The nanobody in this case covers a patch of beta strands and adjoining loops on a DUF2914 domain-containing protein from Nautiliaceae. The surface mixes aliphatic, aromatic and polar side chains with exposed backbone.

Target sequence: MKKILLLCFTLITLFGYDVKEFVTCKDVQNLTPVEITDKFTTADKKVYAFAYFTNIEENSLIDFIWEKEVNGIWKLYADIQLPIFAGVRWRTYSNITIRPFFTGKWRVSIVEGNDTIDTKEFYITEANETK

Starting nanobody: QVQLQESGGGLVQAGGSLRLSCAASGSSFSRYINGWYRQAPGKEREFVAAINTDGSTIYADSVKGRFTISRDNAKNTVYLQMNSLKPEDTAVYYCAVSHPESGSYRYWGQGTQVTVSS

Predicted complex (target, then binder):
Amino acid sequence: MKKILLLCFTLITLFGYDVKEFVTCKDVQNLTPVEITDKFTTADKKVYAFAYFTNIEENSLIDFIWEKEVNGIWKLYADIQLPIFAGVRWRTYSNITIRPFFTGKWRVSIVEGNDTIDTKEFYITEANETK
Amino acid sequence: QVQLQESGGGLVQAGGSLRLSCAASGSSFSRYINGWYRQAPGKEREFVAAINTDGSTIYADSVKGRFTISRDNAKNTVYLQMNSLKPEDTAVYYCAVSHPESGSYRYWGQGTQVTVSS
Repeated sequence: MKKILLLCFTLITLFGYDVKEFVTCKDVQNLTPVEITDKFTTADKKVYAFAYFTNIEENSLIDFIWEKEVNGIWKLYADIQLPIFAGVRWRTYSNITIRPFFTGKWRVSIVEGNDTIDTKEFYITEANETK
Repeated sequence: QVQLQESGGGLVQAGGSLRLSCAASGSSFSRYINGWYRQAPGKEREFVAAINTDGSTIYADSVKGRFTISRDNAKNTVYLQMNSLKPEDTAVYYCAVSHPESGSYRYWGQGTQVTVSS
């Protein structure tokens, strides 16, 4: 009885890679995140999410899931699927283009199948047009 | 420097087939990871398929079993065989190449239109 439960639990939780880095940033240049931050304005062009995977045991397909909090509820904005190949390391990123009504609280998650692997929250505020 | 040229797009009825080609010049495909992406009007560009330097492949769930990516290193050409086409497959299809350790696709083709009618 106990061994059956342990086996089922073990099968549900296995990942074939490590997430070495997962950040939000203002740009990605030469496979490197630039201006790592969780705070953006409507004057910024894009929000990037950068992920660095290592020790990847088998070819995998992951999703970057972008969500905005609206009235206390997370609303799906985008689901961007990206390949990661087996090997020593793999760097990839996803982005969204900032639009004026995007102000508020956001999150981006790495997901494989039904498993959320990691999540980063970030904020977009109105640019001070100082006008 | 890599230059990519797609071909093989067109109009096809649902259930039909098309074969897209992507020819490269300036570099050998054997050193790069090749991918196909597509973009429908008003949507984000989405992953379709990729082939690694060792020939292993990854497919988006929406095309798995219907699409096949392959590579001919002697011709510096990557193919996407698209079978059992659905109206949802209508998009501009882009060929891209990436550094072997990265999903950062640096060189993109101009795209080829695929239109699947009911």

The nanobody's CDR2 and framework lie over target Asn59, Leu61, Pro83 and Phe85, while CDR3 reaches Leu31 and Arg91. Numbering is sequential along each chain, not an antibody scheme. Every substitution is in the nanobody, and each step is compared with the baseline, the best design so far. All structures and effects come from a prediction model, and real binding may differ.

## Step 1: positions 50 and 102

Alanine 50, against target Pro83 and Phe85, changes to phenylalanine, and serine 102, against Leu31, to alanine. Computed binding goes down, and the pair is dropped. The model finds no reliable pose; a ring may crowd the space at 50, though neither substitution is tested alone.

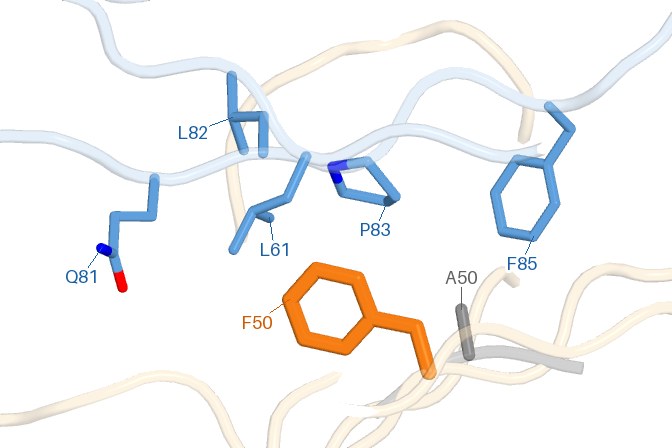
Alanine 50 to phenylalanine near target Pro83 and Phe85, with the old side chain gray, the new orange and target residues blue. Dashes in these pictures mark polar contacts in a single prediction; the discussion ignores those that don't recur across predictions.

## Step 2: positions 59 and 102

Tyrosine 59, which grazes target Leu61, goes to lysine, and serine 102 to valine. The pair is predicted to be tolerated, without gain, so the baseline stands. Both new residues keep the old partners, suggesting some latitude here.

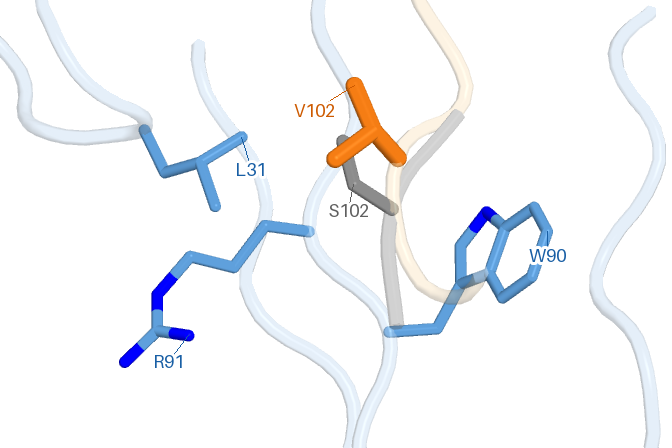
Serine 102 to valine beside target Leu31, Trp90 and Arg91.

## Step 3: position 58

Isoleucine 58, nestled among target Asn59, Leu61, Pro83 and Phe85, changes to aspartate. This is expected to hurt badly and is discarded. No dependable pose emerges, probably because a carboxylate must shed water to enter this largely nonpolar site.

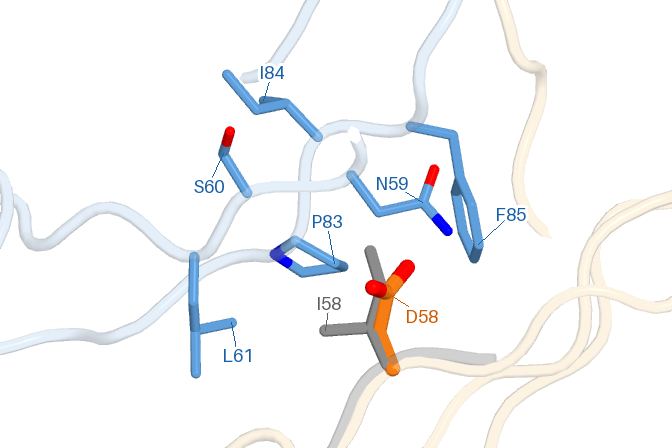
Isoleucine 58 to aspartate, laid onto the earlier pose near target Leu61, Pro83 and Phe85.

## Step 4: position 58

From the same site, isoleucine 58 goes to leucine. Computed binding goes up, giving a new baseline. Leucine trades target Phe85 for Ser60. Binder Phe47 and Ser104 gain hydrogen bonds to target Gln81 and Tyr93, and binder Glu101 a salt bridge to Arg91. Moving the side-chain branch outward may let the whole nanobody settle better.

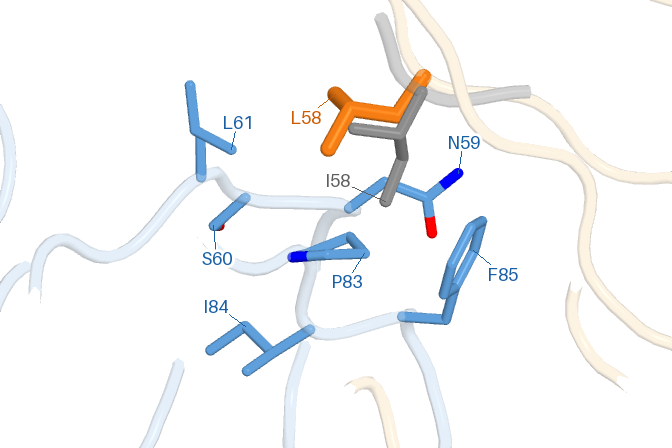
Isoleucine 58 to leucine among target Asn59, Ser60, Leu61 and Pro83.

## Step 5: positions 54 and 57

Aspartate 54, without a steady partner, changes to glycine, and threonine 57, whose backbone bonds to target Asn59, to tyrosine. The pair is predicted to be advantageous and is kept. That bond persists, while binder Glu101 loses its salt bridge to Arg89. The contacts do not explain the gain.

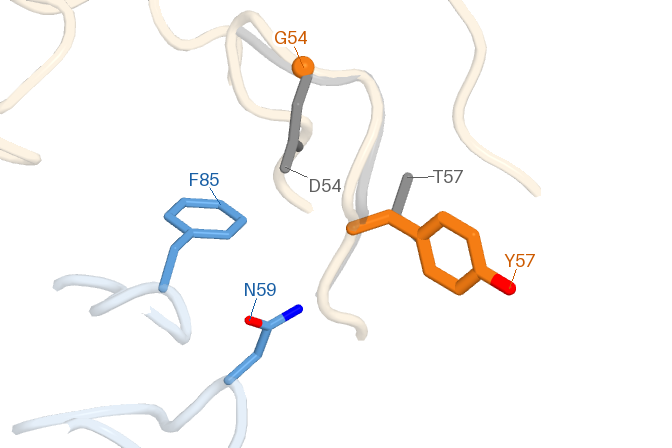
Threonine 57 to tyrosine and aspartate 54 to glycine near target Asn59 and Phe85.

## Step 6: positions 52 and 58

Asparagine 52, resting on target Phe85, goes to serine, and leucine 58, spanning Asn59 to Leu61 and Pro83, to tyrosine. Computed binding goes down sharply, so neither stays. Serine retains Phe85, but tyrosine loses Pro83, perhaps because its ring fits poorly.

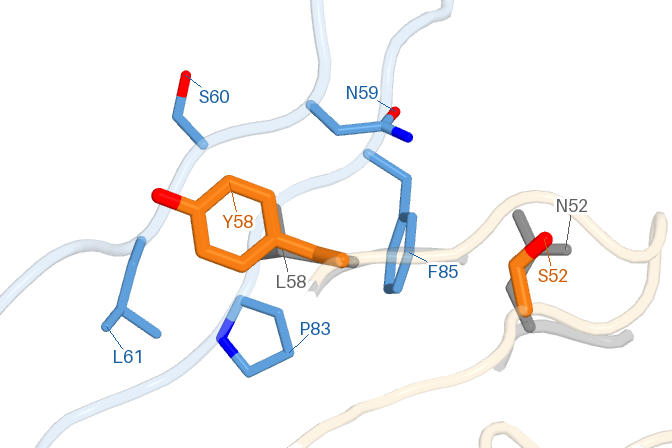
Leucine 58 to tyrosine and asparagine 52 to serine near target Leu61, Pro83 and Phe85.

## Step 7: positions 29 and 104

Phenylalanine 29, with no lasting target contact, changes to isoleucine, and serine 104, hydrogen-bonded to target Thr92 and Tyr93, to proline. The pair is expected to hurt and is set aside. Proline touches both partners without those bonds. Binder Tyr37 and Phe47 also release target Gln81, hinting at a shifted framework.

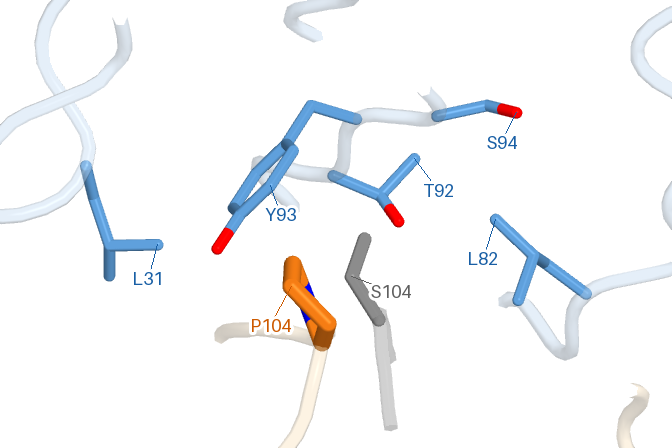
Serine 104 to proline beside target Thr92 and Tyr93.

## Step 8: positions 58 and 101

Leucine 58 goes to arginine, and glutamate 101, now only brushing target Leu31 and Arg91, to aspartate. The prediction is severely damaging, and the baseline holds. The model cannot place the nanobody reliably. As in step 3, a charge at 58 is the likely difficulty, though Asp101 may contribute.

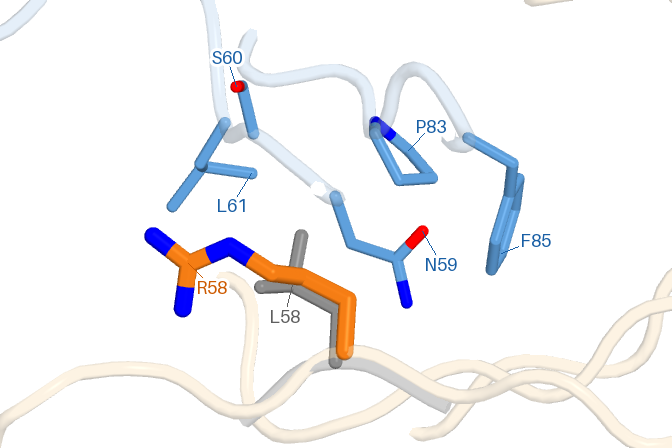
Leucine 58 to arginine near target Leu61 and Pro83.

## Step 9: positions 58 and 102

Leucine 58 returns to isoleucine, and serine 102, lightly touching target Leu31, Trp90, Arg91 and Tyr93, changes to glycine. Computed binding goes down, and both are dropped. Isoleucine regains Phe85 but loses Ser60 and Leu61, consistent with the preference for leucine in step 4.

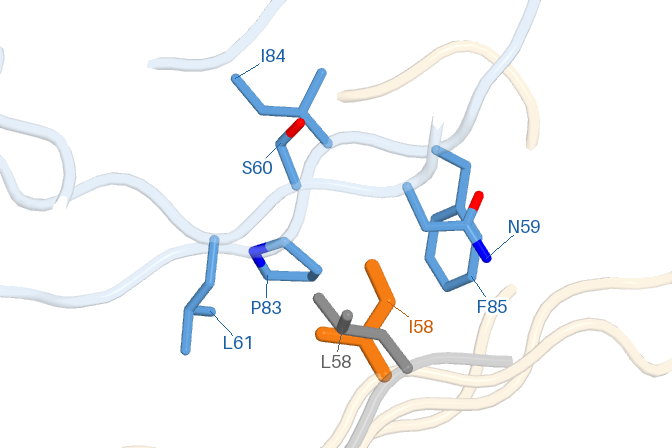
Leucine 58 to isoleucine among target Ser60, Leu61, Pro83 and Phe85.

## Step 10: positions 102 and 105

Serine 102 to glycine now accompanies tyrosine 105 to phenylalanine, whose original ring lies against target Leu82 and Pro83. Together they are expected to help, and they join the baseline. Phenylalanine keeps both partners, while glycine loses a faint contact with Tyr93. Removing a hydroxyl beside nonpolar residues may be useful, but the credit cannot be divided.

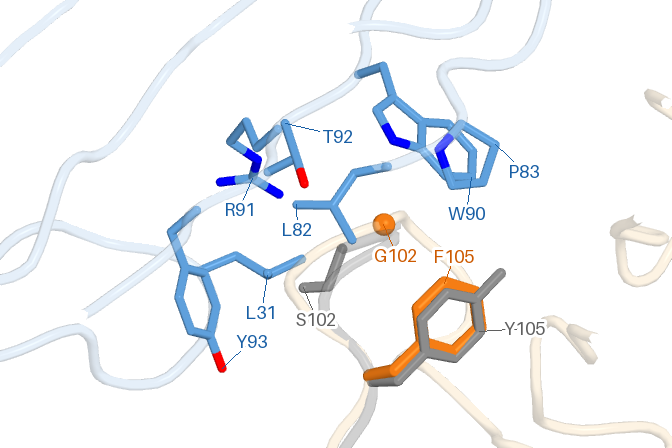
Serine 102 to glycine and tyrosine 105 to phenylalanine near target Leu31, Leu82 and Pro83.

## Step 11: positions 58 and 103

Leucine 58 changes to asparagine, and glycine 103, whose backbone bonds to target Arg91 and Thr92, to glutamine. Computed binding goes down steeply, leaving the baseline unchanged. Glutamine adds a bond to Tyr93, but asparagine abandons Asn59, Ser60 and Leu61 for Ile84 and Phe85. New hydrogen bonds apparently cannot replace leucine's fit.

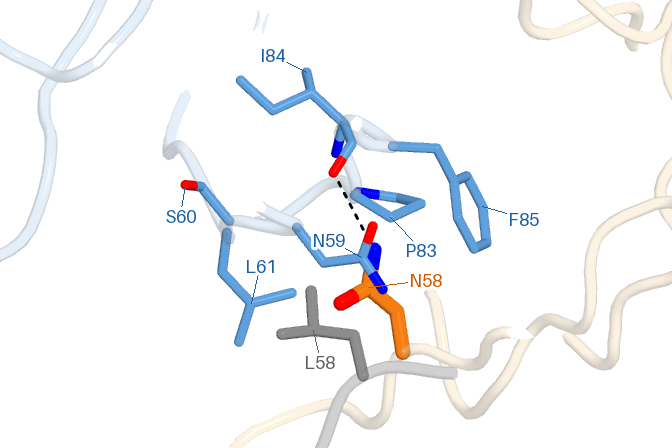
Leucine 58 to asparagine near target Leu61, Pro83, Ile84 and Phe85.

## Step 12: positions 29 and 104

Phenylalanine 29 to isoleucine and serine 104 to proline recur, with the serine bonded to the backbone of target Tyr93. The pair is predicted to be advantageous and is carried forward. Proline rests against Tyr93, the Gln81 bonds survive, and binder Glu44 loses both a hydrogen bond and a like-charge approach to target Asp79. The baseline differs from that of step 7 only by Gly102 and Phe105, which may help CDR3 accommodate proline.

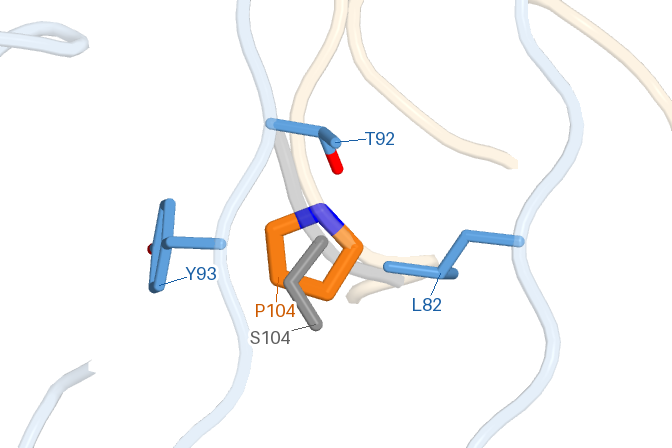
Serine 104 to proline beside target Leu82, Thr92 and Tyr93.

## Step 13: positions 100 and 102

Proline 100, skimming target Trp90, goes to glutamate, and glycine 102, skimming Leu31, Trp90 and Arg91, to arginine. This is predicted to be damaging and is not kept. Glutamate finds no steady partner, arginine leans on Leu31, and binder Phe105 loses Leu82, suggesting a displaced loop.

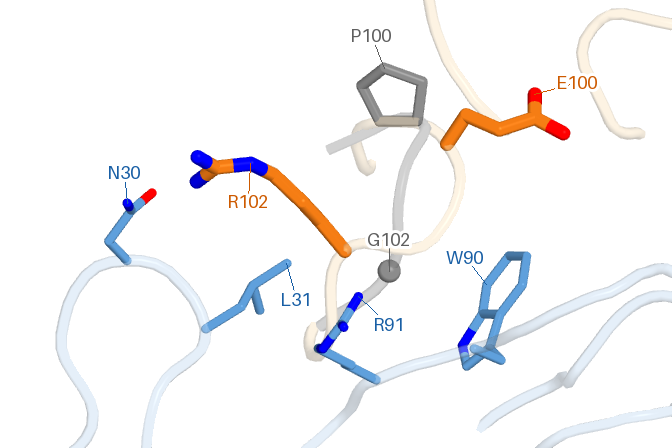
Glycine 102 to arginine and proline 100 to glutamate near target Leu31, Trp90 and Arg91.

## Step 14: position 104

Proline 104, against target Tyr93, changes to aspartate. Computed binding goes down heavily, and proline stays. Aspartate keeps Tyr93 and even bonds to Asn95, but partly burying its charge probably costs more than that bond repays.

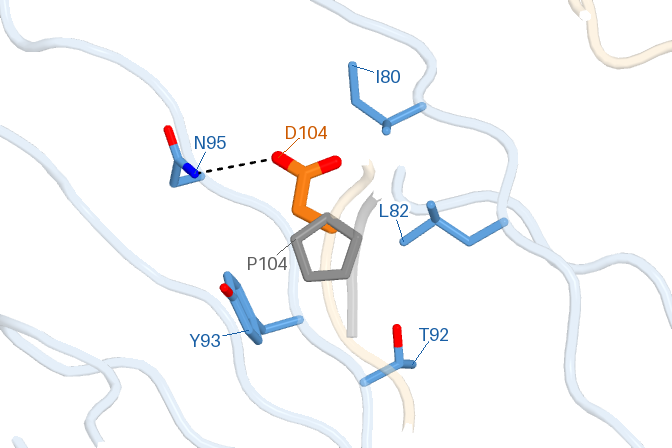
Proline 104 to aspartate near target Tyr93 and Asn95.

## Step 15: positions 52 and 100

Asparagine 52, on target Phe85, goes to aspartate, and proline 100, at the edge of Trp90, to histidine. Both are predicted to be tolerated together, and the baseline remains. The contacts are unchanged, so these sites may be exposed enough for other polar residues.

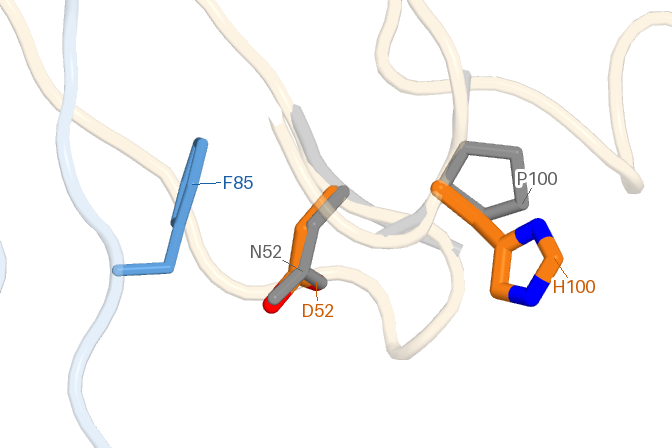
Asparagine 52 to aspartate and proline 100 to histidine, with target Phe85.

## Step 16: positions 57 and 102

Tyrosine 57, bonded through its backbone to target Asn59, changes to leucine, and glycine 102, near Leu31 and Arg91, to aspartate. The pair is expected to hurt greatly and is discarded. Aspartate forms a salt bridge with Arg91, yet binder Phe47, Leu58 and Phe105 each lose an interaction. The local gain may pull the wider interface out of alignment.

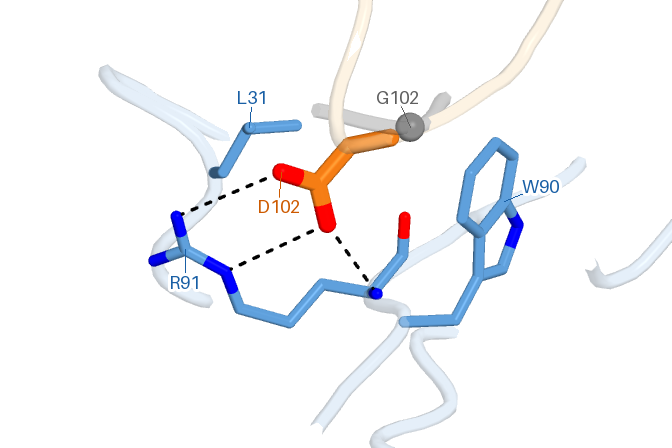
Glycine 102 to aspartate beside target Leu31 and Arg91.

## Step 17: positions 56 and 103

Serine 56, hydrogen-bonded to target Asn59, goes to valine, and glycine 103, now loosely touching Leu31 and Arg91 to Tyr93, to aspartate. Computed binding goes far down, and neither is adopted. Valine cannot make serine's bond, aspartate meets only Leu31, and binder Leu58 loses Ser60. Either substitution could be responsible.

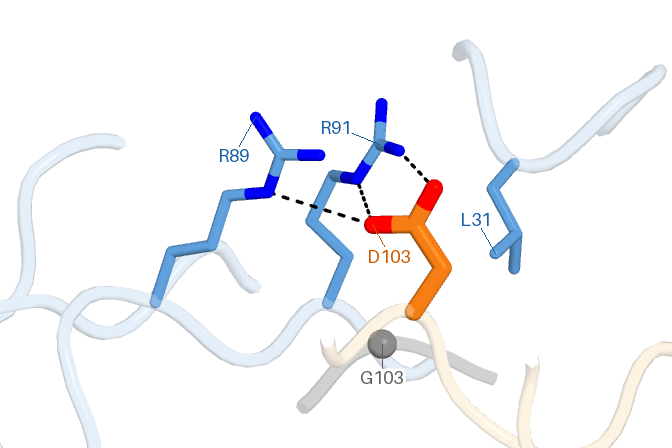
Glycine 103 to aspartate, with the old binder laid onto the new pose near target Leu31, Arg89 and Arg91.

## What the target wants

The best design is the baseline from step 12, with a confidently modelled interface and far better predicted binding than the start. It carries Ile29, Gly54, Tyr57, Leu58, Gly102, Pro104 and Phe105.

Final nanobody: QVQLQESGGGLVQAGGSLRLSCAASGSSISRYINGWYRQAPGKEREFVAAINTGGSYLYADSVKGRFTISRDNAKNTVYLQMNSLKPEDTAVYYCAVSHPEGGPFRYWGQGTQVTVSS

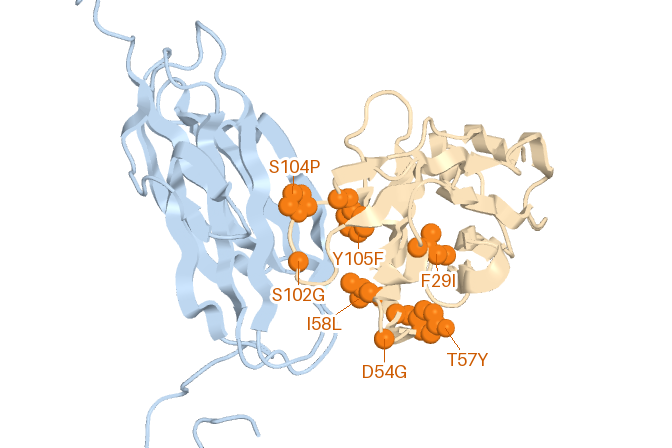
The final complex, target pale blue and binder pale orange, with changed side chains as orange spheres.

The predictions favor a close nonpolar fit around target Leu61 and Pro83, with leucine at binder position 58, supported by Phe47 and a small Ala50. Binder Ile33 covers target Phe85 and Trp90, and Phe105 covers Leu82 and Pro83. Proline at 104 suits target Tyr93, but is favored only alongside Gly102 and Phe105. Hydrogen bonds run from binder Ser56 and Tyr57 to target Asn59, and from binder Tyr37 and Phe47 to target Gln81.

The predictions disfavor aspartate at binder positions 58 and 104. On the weaker evidence of paired substitutions, they also argue against other polar or bulky residues at 58, a ring at 50, charge at 102 and replacing Gly103. An extra hydrogen bond or salt bridge is not expected to compensate for disturbing the surrounding fit.